Substitutions in a minibinder against an HK97 gp10 family phage protein

The target is an HK97 gp10 family phage protein from Erysipelothrix.

Target sequence: MLKETVFIEAPLEEAWDRFELEFAKLFKCSPKKMLHREMKAKVKTMNGREIELKQRVIIHDRYKHFAFISENPKENVTTHYEFFEDKDGTFISSYDEKSKGEMVYRLPFVKQKVRKQLKGRLQQIKFMIETEKGA

Starting binder sequence: DLESLLSEDISVSEFLKKITKILENGISEEISEVVAKFYQKKKKKITKKQRKEFRKIFSKLFKYYVLSSNFNQ

The predicted pose of the binder on its target:
């Protein structure tokens, strides 16, 4: 399992609330009603193809853990975001759990690509949170 | 080119003008990395108006990353 972590220059509750609001916009519901909310989304695979998937929030543990599953009939990927309070801000860790194809993570090239994608994803989330109020 | 946006000491205003035009043609991981690196370098020197521009950009990039990185083969 490949996990990456980013440091957010914001207190835990602020970082969570901003993160939560942006996901609530994607799922088109209030933050309070995200658990089990479903949507269809067009996503890009690792190969750059655009496919349509069903996405559903499966974990919504306030200030700690947010997860959603992306699925089609053949496979699924669960994306996790875990929040950790720090004295000077907030750490967010992210990793994906795959129902299929985890053996490809044994390949060094694939590992490097997945790790880069996780880092890029977390960096964008970091700045999305940090620019919201001008922090 | 995209790398020139980082290798020169361009102003924040000029960067925002150029990157906004580039984003009209689409989003890529390379573009997203350039934006993140520039913002990290300049974030303490940007105005409130410029911060709003970056917020719009990061909102677009967030959707790209959330929707593109969830499913890999």
């Amino acid at each position: 399992m490949l996990k990456e972590t980013v440091f957010i220059e914001a207190p835990l509750e602020e970082a969570w609330d901003r993160f939560e609001l942006e996901f609530a916009k994607l799922f088109k519901c209030s933050p309070k009603k995200m658990l089990h909310r479903e949507m269809k989304a067009k996503v890009k695979t690792m190969n750059g193809r655009e496919i349509e998937l069903k996405q559903r929030v499966i974990i919504h543990d306030r200030y700690k853990h947010f997860a959603f599953i992306s699925e089609n009939p053949k496979e699924n990927v669960t994306t996790h975001y875990e929040f950790f309070e720090d004295k000077d801000g907030t750490f967010i860790s992210s990793y994906d759990e795959k129902s299929k194809g985890e053996m490809v993570y044994r390949l060094p090239f694939v590992k490097q690509k997945v790790r880069k994608q996780l880092k890029g994803r977390l960096q964008q989330i970091k700045f999305m949170i940090e620019t919201e109020k001008g922090a | 080119d995209l790398e020139s946006l980082l290798s020169e000491d361009i102003s924040v205003s000029e960067f925002l003008k150029k990157i906004t035009k580039i984003l009209e043609n689409g989003i890529s991981e390379e573009i997203s990395e350039v934006v993140a690196k520039f913002y990290q370098k300049k974030k303490k020197k940007i105005t409130k108006k410029q911060r709003k521009e970056f917020r719009k950009i990061f909102s677009k990039l967030f959707k790209y990353y959330v929707l593109s990185s969830n499913f890999n083969q």

All structures and binding effects described here are computed rather than measured.

In the starting binder, the initial reference, Tyr39 rests on target Phe127 and Thr131, Gln40 meets that same phenylalanine, and Ser68 has no steady partner. Is Y39K/Q40I/S68Y predicted to bind more strongly? No, far more weakly, and no reliable complex emerges. Disturbed packing around target Phe127 may be responsible, though no substitution can be singled out.

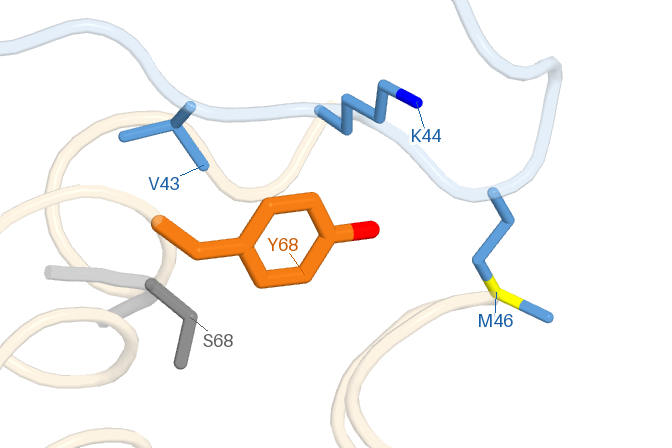
S68Y near target Val43, Lys44 and Met46, with the old side chain gray, the new one orange and target residues blue. These views use one predicted model apiece and draw its polar contacts as dashes; the text goes by what most predictions agree on, which may be fewer bonds.

Binder Tyr64 has no steady contact, Leu67 touches target Val43, and Asn72 hydrogen-bonds to target Lys98. Does Y64E/L67F/N72V improve or worsen predicted binding? Neither; it looks neutral. Phe67 reaches a largely hydrophobic patch including target Leu26, Phe27 and Met39, and the Val72 backbone bonds to target Asn47, without net benefit.

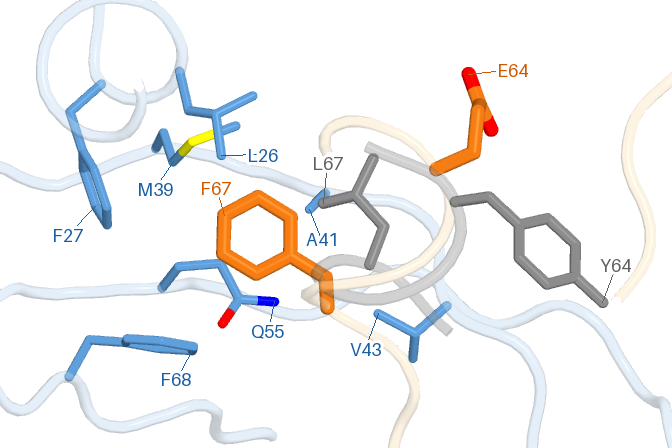
L67F and Y64E with target Leu26, Phe27, Met39 and Val43.

Binder Ser59 grazes target Glu22, while Lys63 lies against target Leu26. Does S59K/K63A do anything to predicted binding? Yes, it strengthens it, and this design becomes the reference. Lys59 forms salt bridges with target Glu22 and Glu132, while Ala63 only brushes target Leu26. Charge pairing is a plausible cause, although neither substitution is tested alone.

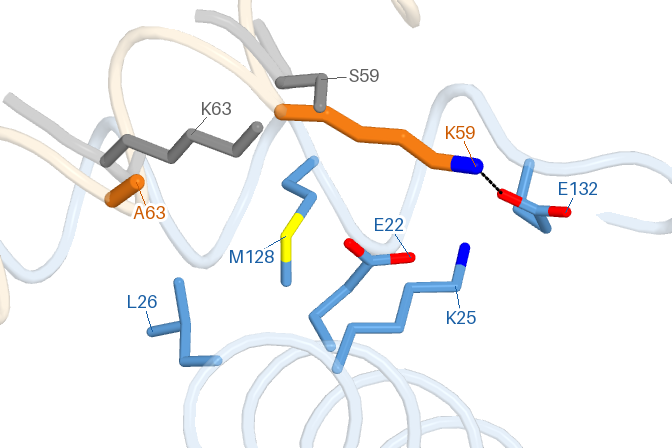
S59K and K63A with target Glu22, Leu26 and Glu132.

Binder Arg51 leans on target Thr131. Is R51H a stronger binder than the reference? No, it is predicted to be weaker. Histidine scarcely reaches the threonine, and binder Arg55 loses its hydrogen bond to that residue's backbone, suggesting that arginine's length matters here.

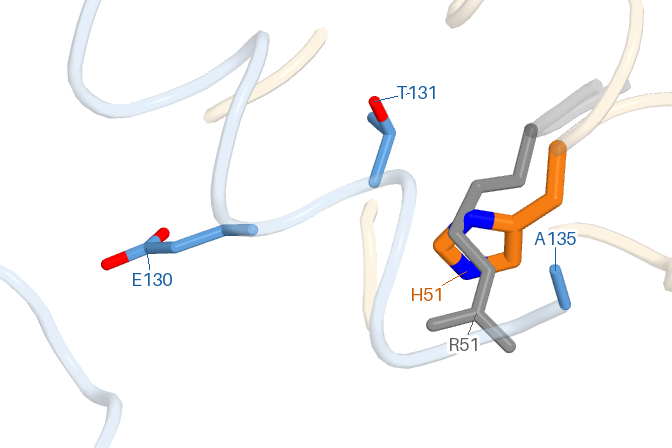
R51H with target Glu130, Thr131 and Ala135.

Binder Glu29 skims target Met46 and Gln117, Phe58 nestles among target Gln124, Phe127, Met128 and Thr131, and Leu67 contacts target Leu26, Met39 and Gln55. Does E29N/F58P/L67A help or hurt modelled binding? It hurts greatly, leaving no dependable binding arrangement. Proline is a likely culprit, since it removes an aromatic ring and tends to break helices.

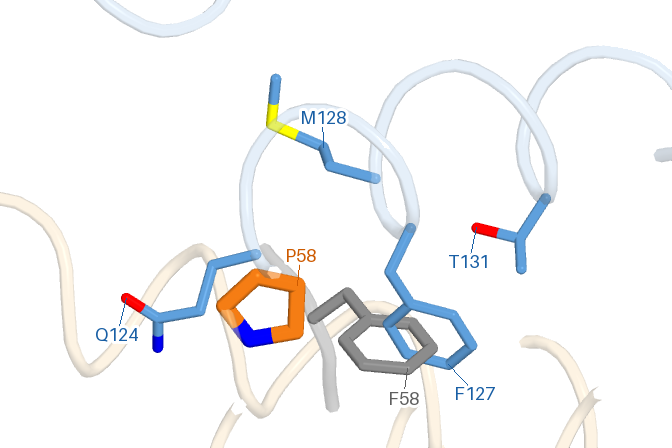
F58P with target Gln124, Phe127, Met128 and Thr131.

Binder Ala36 touches target Phe127, Ser68 grazes target Val43, and Phe71 covers a patch including target Ile51, Leu53 and Val77. Does A36V/S68N/F71V affect binding at all? Yes, predicted binding strengthens, making this the reference. Val36 adds contact with target Gln124, Asn68 has no steady partner, and Val71 moves to target Val43 and Thr45. The valines may fit better, but their contributions cannot be separated here.

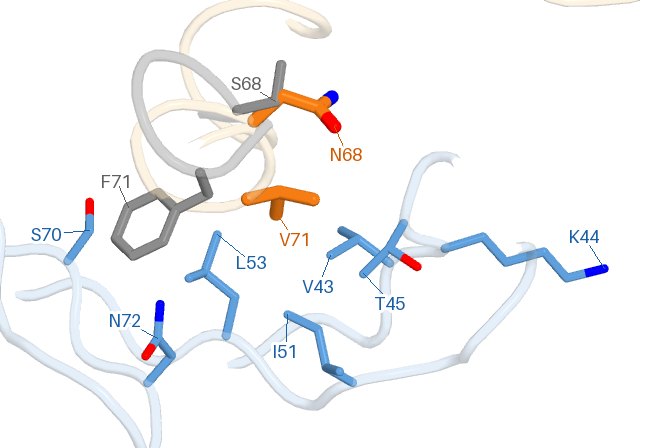
F71V and S68N with target Val43, Thr45, Ile51 and Leu53.

Binder Glu29 lightly contacts target Gln117, and Leu61 sits against target Gln124. Is E29I/L61N expected to bind more tightly than the reference? No, far less tightly. The binder shifts, Ile29 meets target Lys116, and Asn61 makes no steady contact. Losing leucine's nonpolar bulk may help unseat the helix.

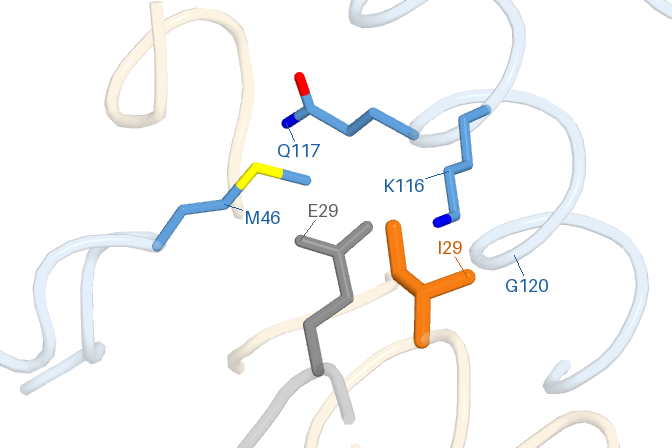
E29I with target Lys116, Gln117 and Gly120.

Binder Phe62 lies among target Glu22, Phe23, Leu26, Ile125 and Met128, while Leu67 touches target Ala41 and Asn72 touches target Met46. Does F62L/L67S/N72M improve or worsen computed binding? It worsens it. Leu62 keeps the hydrophobic partners but loses target Glu22, Ser67 makes only glancing contacts, and Met72 has no steady partner. Thinner packing probably contributes.

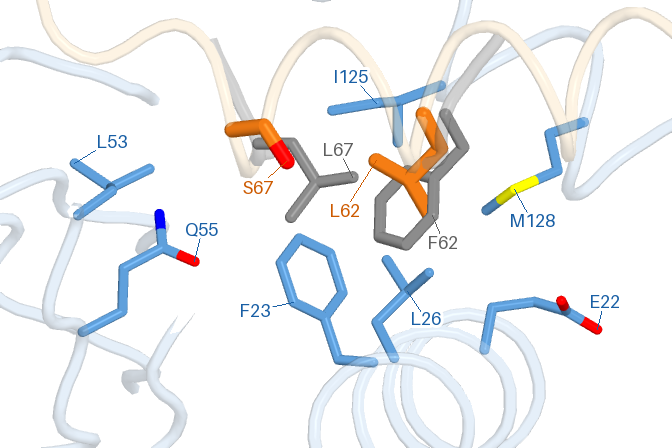
F62L and L67S with target Phe23, Leu26, Gln55 and Met128.

Binder Phe58 and Phe62 cover adjoining patches that share target Met128. Does F58I/F62Y change predicted binding? Yes, it weakens it sharply, and the binder cannot be placed reliably. Isoleucine may fill the first patch poorly, and tyrosine may force a hydroxyl into the mostly nonpolar second.

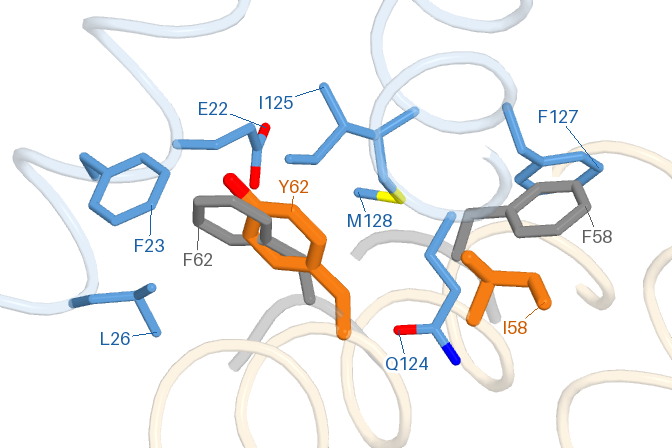
F62Y and F58I with target Phe23, Ile125, Phe127 and Met128.

Binder Val36 contacts target Gln124 and Phe127, and Leu67 contacts target Ala41. Is V36Y/L67N stronger than the reference? No, it is predicted to be equivalent. Tyr36 spreads over target Gly120, Gln123 and Phe127, and Asn67 retains the alanine contact, so both positions seem accommodating.

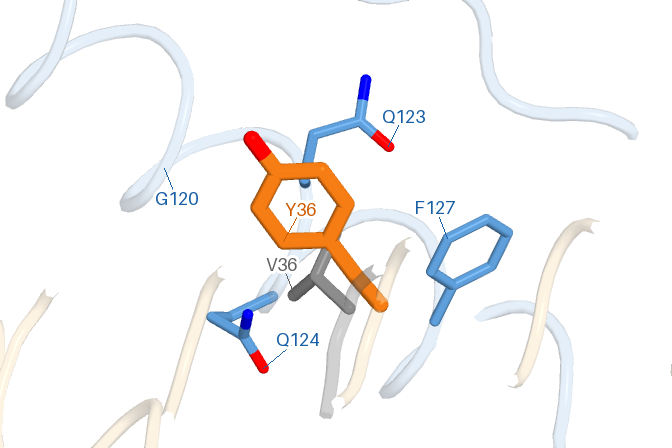
V36Y with target Gly120, Gln123, Gln124 and Phe127.

Binder Asn70 rests against target Ser70 and Val77. Does N70P improve or worsen modelled binding? Neither; it stays about level. Proline keeps both contacts and is probably tolerated because it sits near the end of the helix.

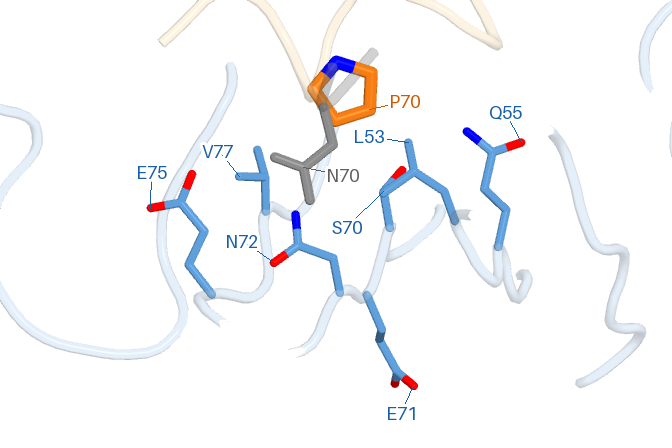
N70P with target Leu53, Ser70 and Val77.

Binder Arg55 contacts target Thr131 and pairs with target Glu132, Lys59 bridges target Glu22 and Glu132, and Ser69 skims target Phe68, Ser70 and Thr79. Does R55N/K59E/S69H make any difference? Yes, predicted binding weakens. Asn55 hydrogen-bonds to target Met128 and Thr131, Glu59 pairs with target Arg18, and His69 meets target Arg121. However, the earlier salt bridges vanish and Glu59 sits near target Glu22, suggesting a charge mismatch.

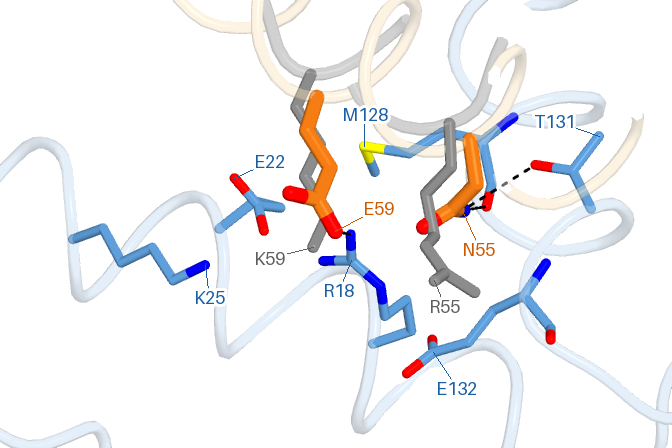
K59E and R55N with target Arg18, Glu22 and Glu132.

Binder Tyr39 lies on target Phe127 and Thr131, Phe62 occupies the patch around target Phe23, and Leu67 touches target Ala41. Is Y39H/F62I/L67Q predicted to bind better than the reference? No, far worse. The binder shifts, His39 loses target Thr131, and Ile62 loses target Glu22 and Leu26, although Gln67 adds target Val43. Giving up the larger aromatic side chains is a likely cause.

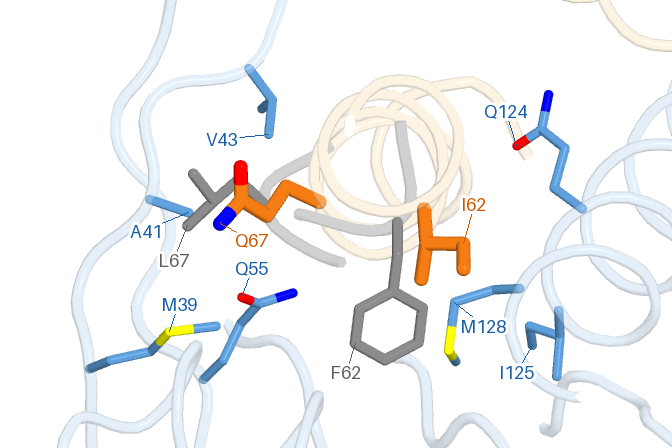
F62I and L67Q with target Ala41, Val43, Ile125 and Met128.

Binder Leu67 still rests on target Ala41. Does L67R improve or worsen predicted binding? It improves it, and this design becomes the reference. Arg67 hydrogen-bonds to target Gln55 and the backbone of target Leu26. Its long reach and hydrogen-donating tip probably exploit polar groups that leucine cannot bond to.

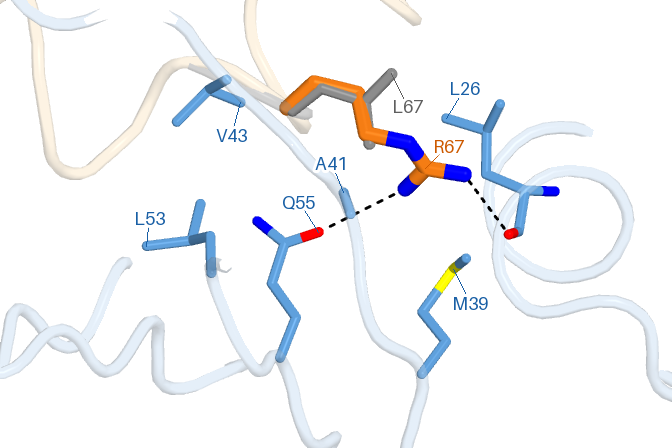
L67R with target Leu26, Ala41 and Gln55.

Binder Val36 touches target Gln123, Gln124 and Phe127, Asn70 hydrogen-bonds to target Ser70, Asn72 and Glu75, and Val71 meets target Val43 and Ile51. Does V36A/N70G/V71L do anything to computed binding? Not really; it is neutral. Ala36 retains target Phe127, the Gly70 backbone bonds to target Asn72, and Leu71 keeps valine's partners. These remaining contacts appear sufficient.

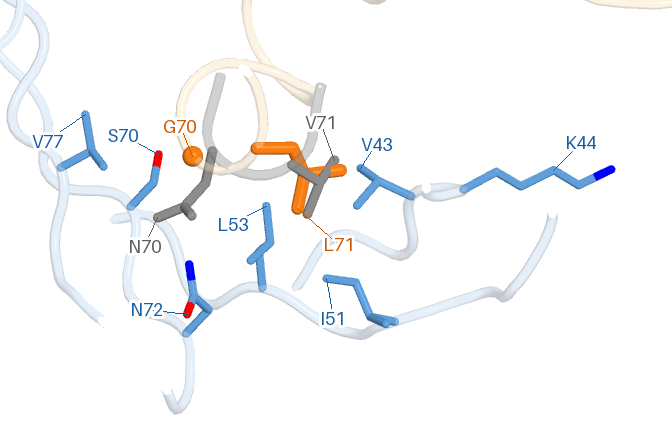
N70G and V71L with target Val43, Ile51, Ser70 and Asn72.

Binder Ile27 has no steady contact, Glu29 hydrogen-bonds to target Gln117, and Tyr65 lies against target Arg121 and Gln124. Is I27A/E29Q/Y65W a stronger binder than the reference? No, the prediction is about the same. Ala27 remains unengaged, Gln29 keeps the hydrogen bond, and Trp65 adds target Gly120. The two interface replacements seem to do much the same jobs as before.

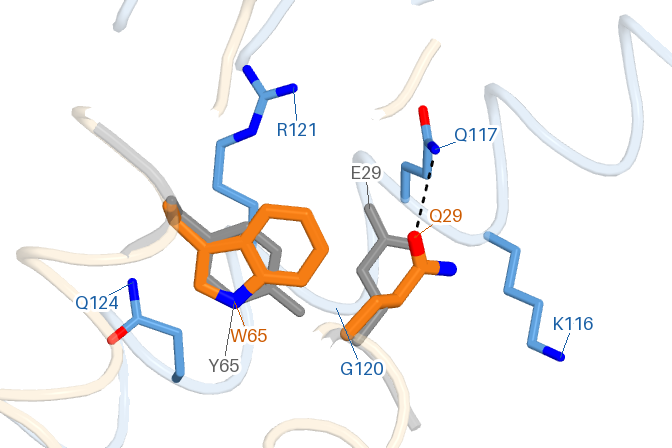
Y65W and E29Q with target Gln117, Gly120, Arg121 and Gln124.

Binder Gln40 touches target Phe127, and Val66 fits against target Phe23, Leu26 and Phe68. Does Q40E/V66A help or hurt predicted binding? It hurts. Glu40 keeps its partner, but Ala66 loses target Leu26 and Phe68. Reduced hydrophobic packing is a likely reason, though the new charge may also matter.

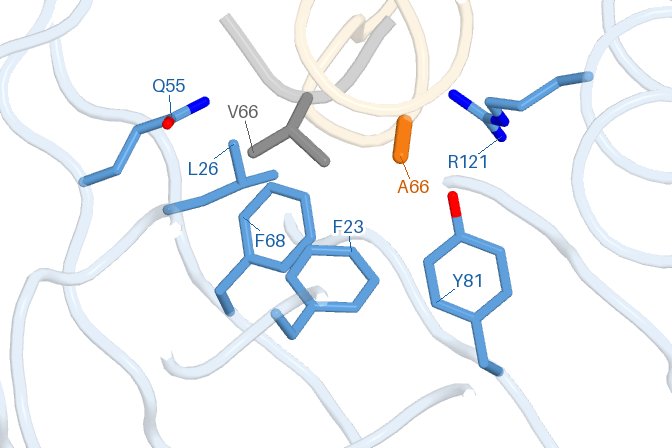
V66A with target Phe23, Leu26, Phe68 and Tyr81.

The best design carries A36V/S59K/K63A/L67R/S68N/F71V. It has a confidently modelled interface and is predicted to bind far better than the starting binder.

Final binder sequence: DLESLLSEDISVSEFLKKITKILENGISEEISEVVVKFYQKKKKKITKKQRKEFRKIFKKLFAYYVRNSNVNQ

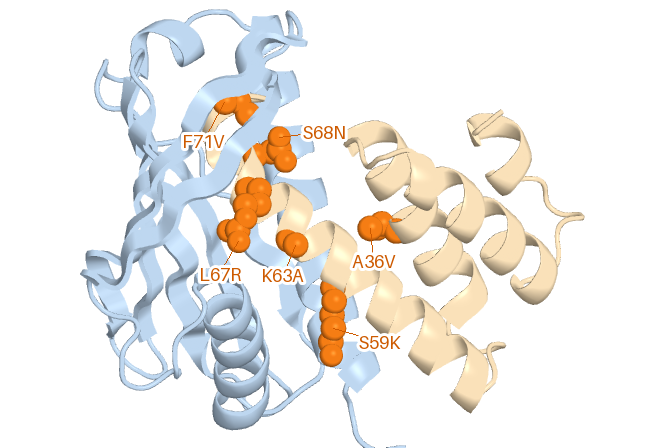
The final complex, with the target pale blue, the binder pale orange and side chains that differ from the start as orange spheres.

The predictions favor a binder helix with a hydrophobic face: Phe58 against target Phe127 and Met128, Phe62 and Val66 against target Phe23 and Leu26, and Leu61 against target Gln124, supported by Tyr39 on the neighboring binder helix. Evidence for these positions comes from combined substitutions. Around this core, the predictions favor long, positively charged side chains. Single substitutions support binder Arg51 by target Thr131 and binder Arg67 by target Gln55, while combined ones suggest binder Arg55 and Lys59 facing target Glu132 and Glu22.

Binder positions 36, 70 and 71 appear more permissive, and position 65 accepts tyrosine or tryptophan. The predictions argue against shrinking the core side chains or making them polar, placing proline at position 58, and putting negative charge opposite the target's glutamates.